# Side-chain swaps in a minibinder against a PaaI family thioesterase

A methionine on a helix of the target, a PaaI family thioesterase from Actinomycetes, served the binding site in two ways: its side chain offered a nonpolar surface, and its backbone formed a hydrogen bond with a 76-residue minibinder. All structures and changes in binding described here were computed, not measured.

Target sequence: MARLEVAGLVMEVPDGQLPDKLGIEITDGNPDRLVATMPVAGNLQPYGLLHGGATCALAETLGSVAAAMHAGRERVAVGLDLHATHHRAARFGTVTAVCTPLHRGGTVATFEIVVTDDADERICTVRLTCLIRSTPPAQPGDPGAELPAGGVRGAEPS

Starting binder: SEMEVEFEVQRSPNGFDRLYIYIKAGGVEYTFVFEREVERDDDDDDDEEIEQWTFLNALIAIQRVRKIVRERERQQ

Computed backbone of the complex, before any changes:
């Protein structure tokens, strides 16, 4: 477990969770444009194509980081909805996601994530909408108000 | 889960800001250096930009160290 805290902006960075299992890596960027990659290998659906759900997980992971940066101190970003259109199949290689803001408001933030294959062909277009919530001051024993990026308390994929 | 992360920002009015990220994991210390070109005439929102830049690059550095550690353990 790593905990990242920068001037009150806090993110728990647990090891070996879904982004790690899918091979998702944030590679570079700035608050106005973030980039991540994910291998196709290991993320296939039954017919040997990149699983659309893995692509959604890539987009949500990248967009949630963008939302957390926007939320800043004493606020959290919680995923509200994710809207994905899958345009093209991918069979091998690496896909690249690019996240850019559509709207960064006080209550709602919306991001577009465009995913491309190794040939720079668009394979998916995603819109992620996050709710920006104020977090009450933490107290000993409090479970916290909300999980960043639409987390589910007590749920564990298995 | 036993990863310690520290950072230091060196700001420049004209030129390059420099971010050092120090990560200790598994008895090994890793150092990352990031730069960004800046020109500051008015420092409105400057602290927020530095905080976001630090947060993003620290997250990237954490990912890189974990990949190195996992590969080292696989080869041991």
């Amino acid at each position: 477990m790593a905990r990242l805290e920068v001037a009150g902006l806090v993110m728990e960075v647990p090891d070996g969770q879904l982004p790690d299992k899918l091979g998702i890596e944030i590679t570079d960027g700035n608050p106005d444009r973030l980039v991540a990659t994910m291998p196709v290998a290991g993320n296939l659906q039954p017919y040997g194509l990149l699983h659309g759900g893995a692509t959604c997980a890539l987009a949500e992971t990248l967009g949630s980081v963008a939302a957390a940066m926007h939320a800043g101190r004493e606020r959290v970003a919680v995923g509200l909805d994710l809207h994905a259109t899958h345009h093209r199949a991918a069979r091998f290689g690496t896909v690249t996601a690019v996240c850019t803001p559509l709207h960064r408001g006080g209550t709602v933030a919306t991001f577009e994530i465009v995913v491309t294959d190794d040939a720079d062909e668009r394979i998916c277009t995603v819109r992620l909408t996050c709710l920006i919530r104020s977090t009450p001051p933490a107290q000993p024993g409090d479970p916290g108000a909300e999980l960043p990026a639409g987390g589910v308390r007590g749920a564990e994929p298995s | 889960s036993e990863m310690e992360v520290e950072f230091e920002v060196q700001r420049s009015p004209n030129g390059f800001d420099r971010l050092y990220i120090y990560i200790k994991a598994g008895g090994v210390e890793y150092t990352f250096v990031f730069e960004r070109e800046v020109e500051r005439d008015d420092d409105d929102d400057d602290d927020e930009e530095i905080e976001q830049w630090t947060f993003l690059n620290a997250l990237i550095a954490i990912q890189r160290v974990r990949k190195i550690v996992r590969e080292r353990e696989r080869q041991q």

The binder engaged mainly through one helix. Its Gln52 and Phe55 met that methionine, target Met69, while its Leu56, Leu59 and Ile60 covered neighbouring, largely nonpolar surface. Further along, binder Arg66 and Arg70 paired with target Asp15, and binder Lys67 with target Glu25. Each trial was made on the working design, the best one up to that point, and swaps were carried forward only when they improved on it.

## Trial 1: L56V

Binder Leu56 rested against target Gly29 and Leu34. Under L56V, interaction with the target was predicted to be disfavoured. Valine kept both contacts and added target Met69, so lost contacts did not explain the result. Its branching next to the backbone may have suited the helix less well.

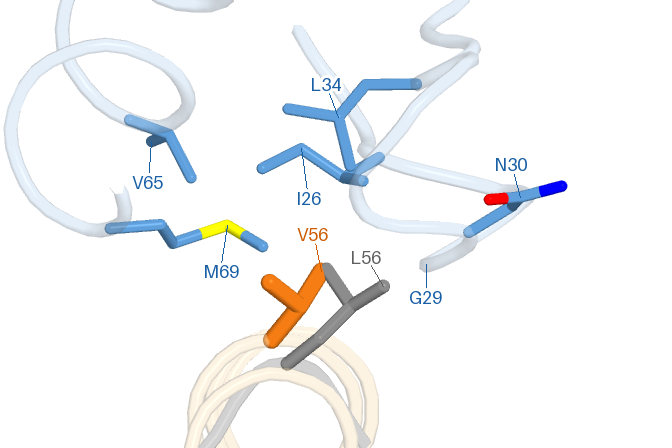
L56V near target Gly29, Leu34 and Met69, with the old side chain gray, the new one orange and target residues blue. Dashes in these pictures mark polar contacts in a single prediction; a bond that most other predictions lack is treated as absent in the text.

## Trial 2: T54M and L56V

Binder Thr54 touched target Val6, and binder Leu56 touched target Gly29 and Leu34. Once T54M and L56V were made, the modelled interaction was severely undermined. Met54 still met target Val6, while Val56 traded target Leu34 for Met69. The drop exceeded that for L56V alone, suggesting that methionine added a cost in this pairing.

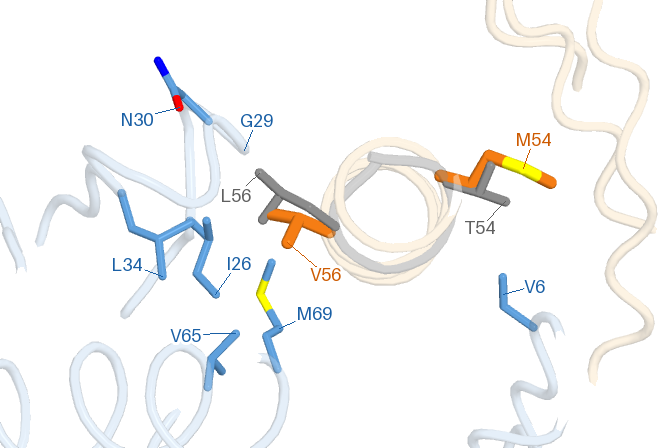
T54M and L56V with target Val6, Gly29, Leu34 and Met69.

## Trial 3: A58D and I60V

Binder Ala58 lay against target Leu4, and binder Ile60 against target Ile26. With A58D and I60V engineered in, the binder was predicted to be a far looser partner. It could not be placed reliably on the target. A charge pressed against leucine was a plausible cause, although neither swap was tested alone.

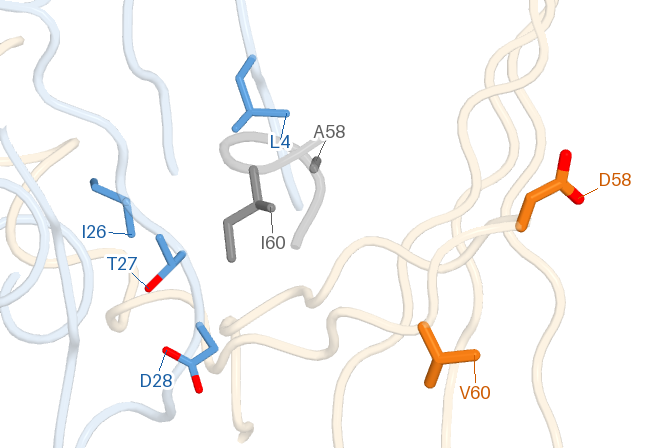
A58D and I60V laid onto the earlier design's pose, near target Leu4 and Ile26.

## Trial 4: S1A and R64K

Binder Ser1 only grazed target Met1, as binder Arg64 did target Thr27. Here S1A and R64K kept predicted binding about steady, and neither was retained. Ala1 formed a main-chain hydrogen bond with target Met1, Lys64 found no lasting partner, and binder Leu59 lost target Met11. These small shifts may have cancelled out.

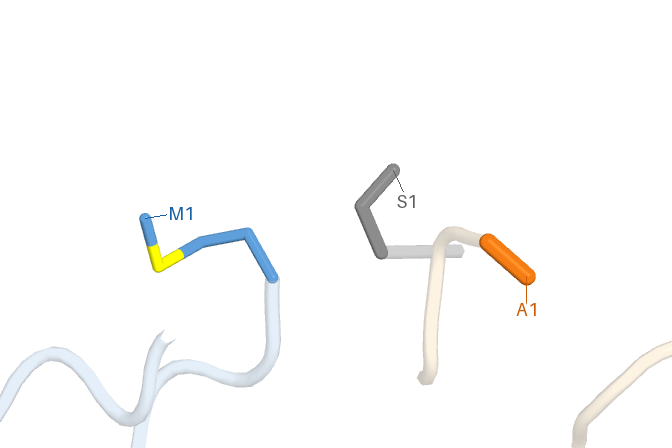
S1A beside target Met1.

## Trial 5: L56F and L59F

Binder Leu56 covered target Gly29 and Leu34, while binder Leu59 sat among target Leu4, Met11, Val13 and Val65. In the L56F and L59F mutant, computed binding was greatly diminished. No dependable bound arrangement emerged. The two rings were probably too bulky together for spaces that had accommodated leucines.

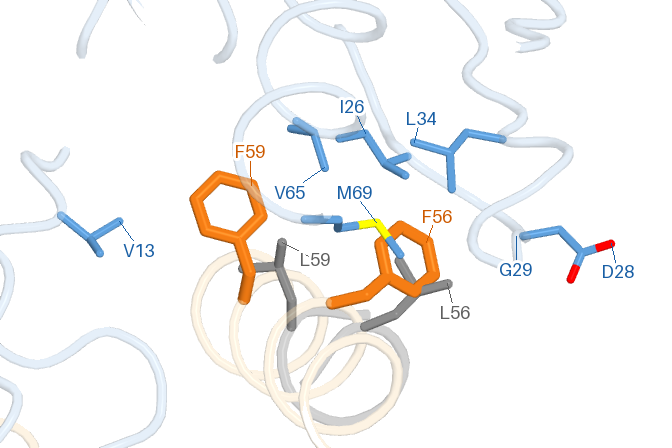
L56F and L59F with target Val13, Gly29, Leu34 and Val65.

## Trial 6: I60L and R66Y

Binder Ile60 touched target Ile26, and binder Arg66 bonded to the backbone of target Val13 and formed a salt bridge with Asp15. Set against the working design, the I60L and R66Y variant was far inferior in predicted binding. Leu60 shifted to target Thr27. Tyr66 made backbone hydrogen bonds but could not replace the charge pair, and binder Gln52 lost its bond to target Met69. Either swap may have unsettled the helix.

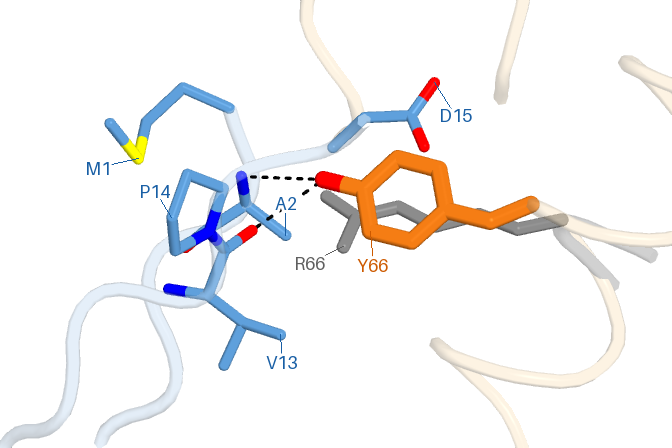
R66Y with target Ala2, Val13, Pro14 and Asp15.

## Trial 7: L56H

Binder Leu56 occupied the patch formed by target Gly29 and Leu34. Under L56H, the modelled interaction was strongly disfavoured. The binder's position became uncertain. Because this swap came alone, it suggested that the patch tolerated a flat, polar ring poorly.

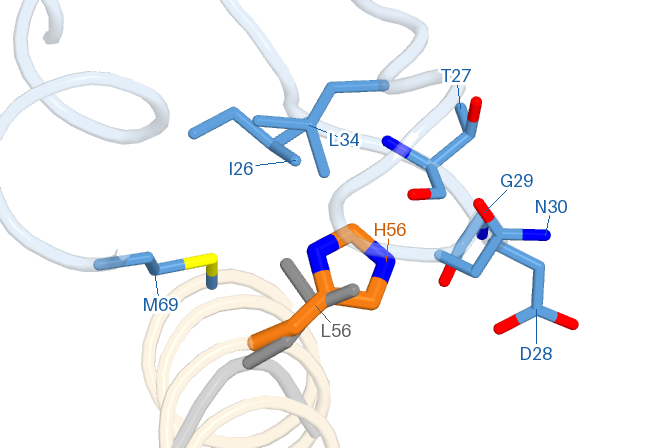
L56H with target Gly29, Leu34 and Met69.

## Trial 8: M3E

Met3, in the binder's opening loop, leaned on target Ala2. Once M3E was made, the predicted interaction was strengthened, and the swap entered the working design. Glu3 kept that contact and formed hydrogen bonds to the backbone of target Met1 and Ala2. Securing the target's N-terminus apparently outweighed the like charge of nearby target Asp15.

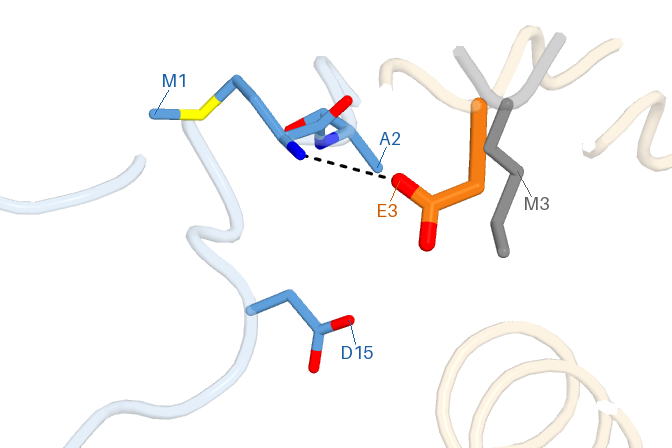
M3E with target Met1, Ala2 and Asp15.

## Trial 9: F55M and L59F

Binder Phe55 spanned target Leu4, Val6, Leu9, Met11 and Met69, and binder Leu59 adjoined it on target Leu4, Met11, Val13 and Val65. With F55M and L59F built in, the binder was expected to be a much looser partner. Met55 lost target Leu9 and Met69, and Phe59 met only target Val13 and Ile26. Moving the ring one helical turn probably spoiled the fit, and hydrogen bonds from binder Glu3 and Gln52 also disappeared.

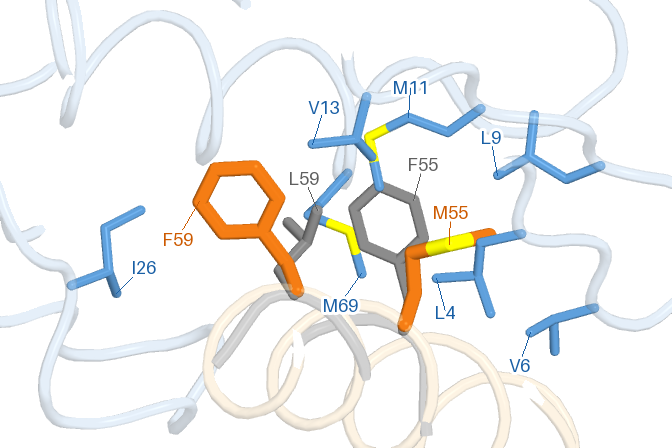
F55M and L59F with target Leu4, Leu9, Met11, Val13 and Met69.

## Trial 10: E3W

Binder Glu3 was hydrogen-bonded to the backbone of target Met1 and Ala2. Here E3W sharply lowered predicted binding. Trp3 merely brushed those residues, and binder Ser1 lost a main-chain bond to target Met1. This position seemed to reward polar bonding more than nonpolar bulk.

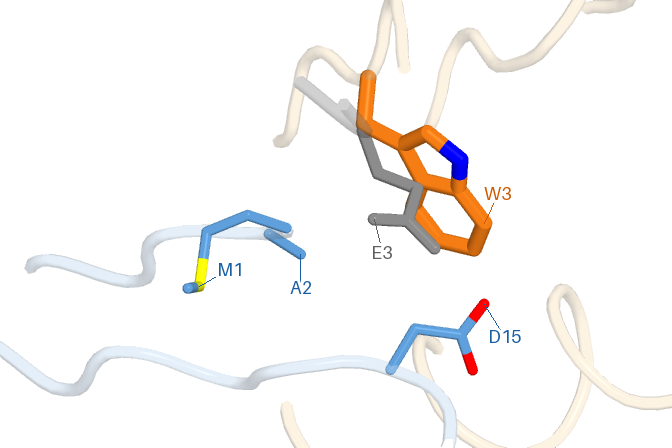
E3W with target Met1, Ala2 and Asp15.

## Trial 11: E51N and L56P

Binder Glu51 touched target Val6 and Ala7 and now formed a salt bridge with Arg73, while binder Leu56 remained on target Gly29 and Leu34. In the E51N and L56P mutant, computed binding was greatly diminished. Asn51 lost the salt bridge. Pro56 kept leucine's contacts, but proline lacks a backbone amide hydrogen and may have strained the helix.

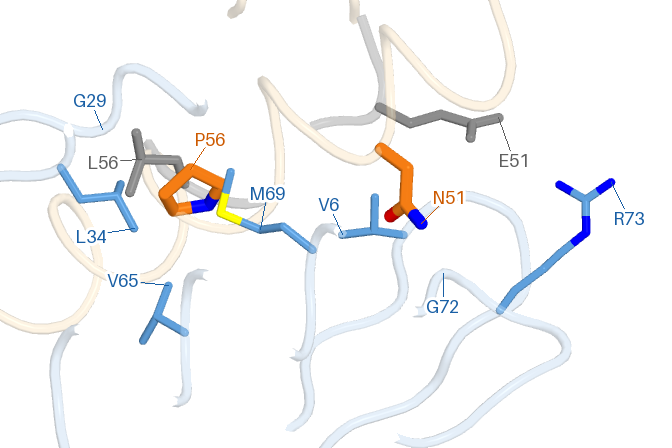
E51N and L56P with target Val6, Gly29, Leu34 and Arg73.

## Trial 12: F7K and L59F

Phe7, on the binder's first strand, touched target Val6, and binder Leu59 contacted target Leu4, Met11, Val13 and Val65. Compared with the working design, the F7K and L59F variant had far inferior modelled binding. Lys7 scarcely reached the target, and Phe59 exchanged target Leu4 and Val65 for Ile26. Every variant carrying L59F had fared badly, which suggested a size limit, although that swap was never isolated.

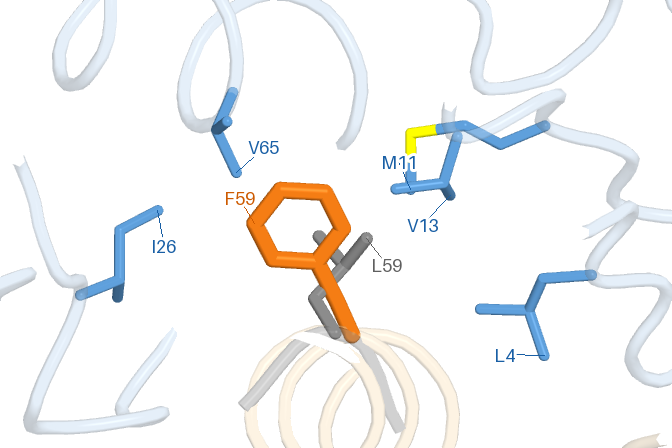
L59F with target Leu4, Met11, Val13, Ile26 and Val65.

## Trial 13: E51Q

Binder Glu51 lay against target Val6 and Ala7 and paired with Arg73. Under E51Q, interaction was predicted to be disfavoured. Gln51 preserved the packing but not the salt bridge, and binder Glu3 and Gln52 lost hydrogen bonds to the target backbone. Giving up the charge pair with nothing in return was the likely cost.

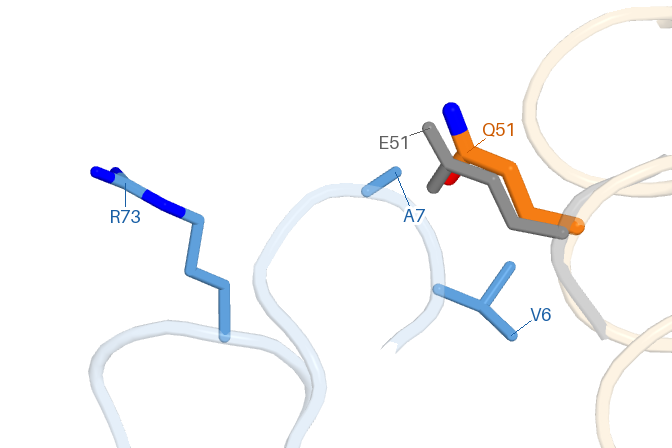
E51Q with target Val6, Ala7 and Arg73.

## Trial 14: F55L and R66H

Binder Phe55 covered the nonpolar cluster around target Met11, and binder Arg66 held target Asp15 and the backbone of Val13 and Pro14. Once F55L and R66H were made, the computed interaction was undermined. Leu55 no longer reached target Met11, and His66 kept neither the salt bridge nor the hydrogen bonds. Shorter reach at either position could have contributed.

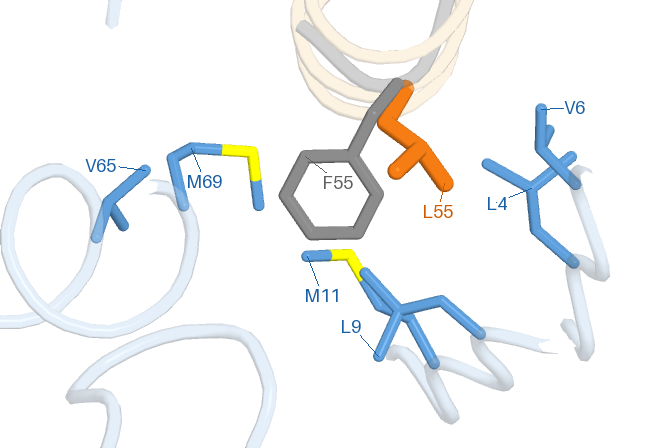
F55L with target Leu4, Val6, Leu9, Met11 and Met69.

## Trial 15: E6V and E51F

Binder Glu6 had no persistent target contact, whereas binder Glu51 met target Val6, Ala7 and Arg73. With E6V and E51F engineered in, the binder was predicted to be a tighter partner, and both swaps were carried forward. The new valine stayed off the interface. Phe51 lay across target Val6, Leu9, Gly72 and Arg73, and binder Phe55 gained target Ala68. Broader packing plausibly more than repaid the lost salt bridge, though a contribution from E6V could not be excluded.

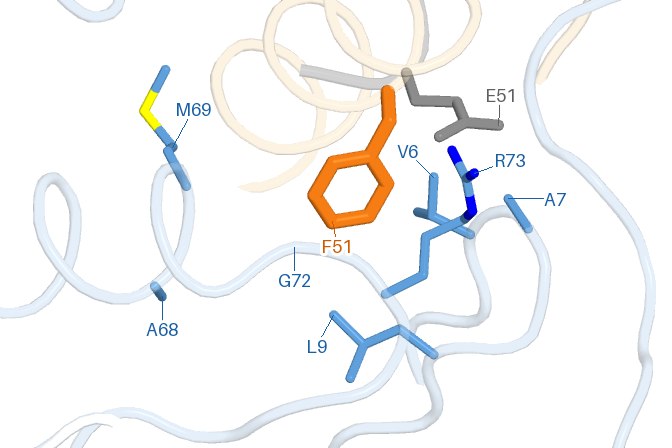
E51F with target Val6, Leu9, Gly72 and Arg73.

## Trial 16: E2D and F7V

Binder Glu2 skimmed target Met1, and binder Phe7 rested on target Glu5 and Val6. Here E2D and F7V raised predicted binding, and both joined the working design. Binder Asp2 remained marginal, and binder Val7 only lightly touched target Leu4 and Glu5. The contacts did not explain the gain.

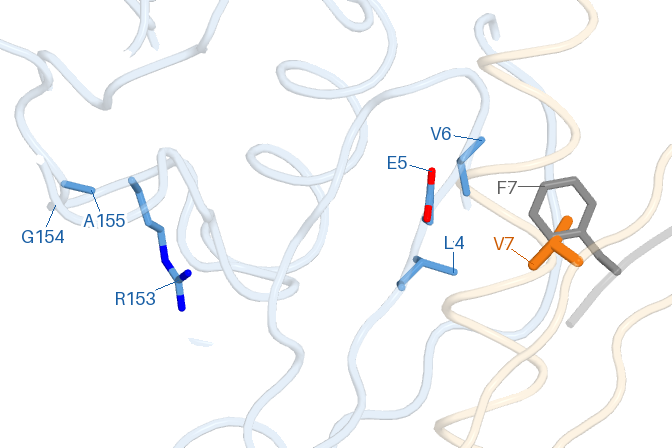
F7V with target Leu4, Glu5 and Val6.

## Trial 17: L56V

Binder Leu56 by now contacted target Gly29, Leu34 and Met69. In the L56V mutant, modelled binding was diminished. Val56 lost target Leu34, and binder Gln52 lost target Pro31. Together with the first trial, this suggested that leucine's shape suited this helical position better.

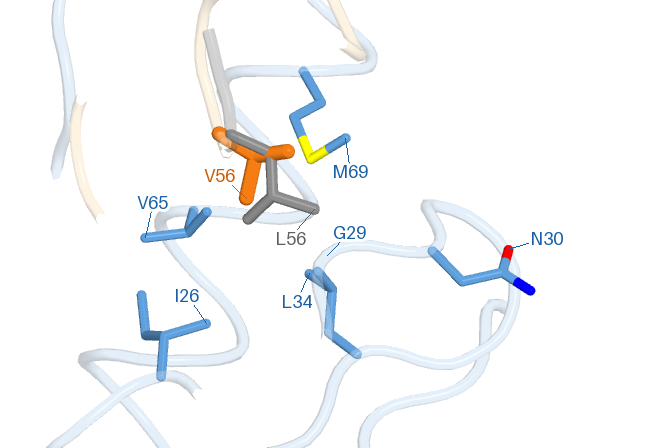
L56V with target Gly29, Leu34 and Met69.

## Trial 18: E4D and D47Q

Neither Glu4 on the binder's first strand nor Asp47 on its helix touched the target consistently. Set against the working design, the E4D and D47Q variant was essentially indistinguishable in predicted binding and was not kept. Both new side chains also stayed clear of the target, which probably explained the indifference.

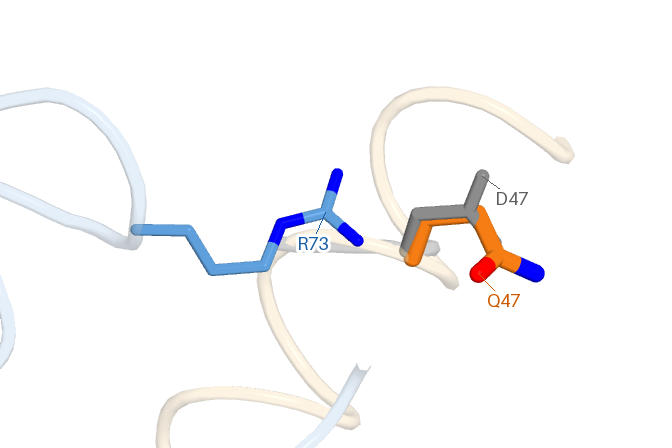
D47Q with target Arg73.

## Trial 19: F16I

Phe16, on the binder's second strand, made no stable target contact. Under F16I, the computed interaction was practically unaffected, and the working design stood. Ile16 likewise lay away from the interface, where it presumably had little influence.

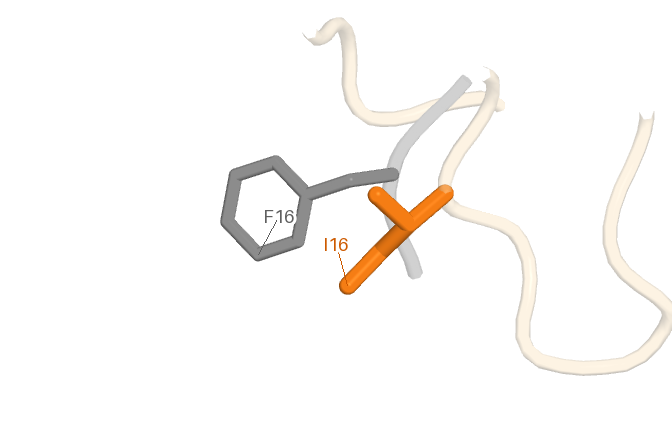
F16I, with no target residue close enough to be drawn.

## The final design

The best design overall came from trial 16 and carried E2D, M3E, E6V, F7V and E51F. Its predicted binding was far better than that of the starting binder, and its interface was modelled with confidence.

Final binder: SDEEVVVEVQRSPNGFDRLYIYIKAGGVEYTFVFEREVERDDDDDDDEEIFQWTFLNALIAIQRVRKIVRERERQQ

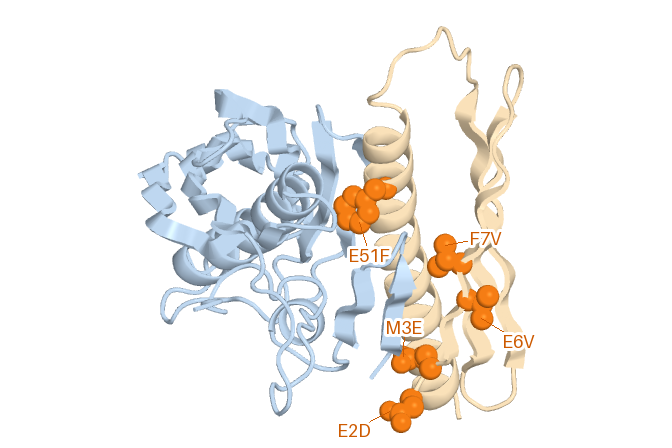
The whole final complex, with the target pale blue, the binder pale orange and side chains that differ from the start shown as orange spheres.

## What the target wanted from a binder

The predictions favoured a helix with a closely fitted nonpolar face. Binder Phe55 lay on target Met11, Ala68 and Met69, binder Leu56 on target Gly29, Leu34 and Met69, and binder Leu59 on target Val13 and Val65, with the binder's Ala58, Ile60 and Ile62 alongside. At binder position 51, phenylalanine belonged to the best design, while glutamate paired with target Arg73 was preferred to glutamine.

Polar contacts framed this face. Binder Gln52 and Gln63 bonded to the backbone of target Met69 and Ile26, respectively, and the binder's positive Arg66, Arg70 and Lys67 met target Asp15 and Glu25. At binder position 3, beside the target's N-terminus, glutamate was favoured over methionine and tryptophan.

The predictions argued most directly against valine or histidine at binder position 56, tryptophan at 3 and glutamine at 51. Paired swaps also cautioned, less conclusively, against phenylalanine at 56 or 59, proline at 56, aspartate at 58, and replacing Phe55, Ile60 or Arg66. Swaps away from the interface, at binder positions 4, 16 and 47, offered no predicted benefit.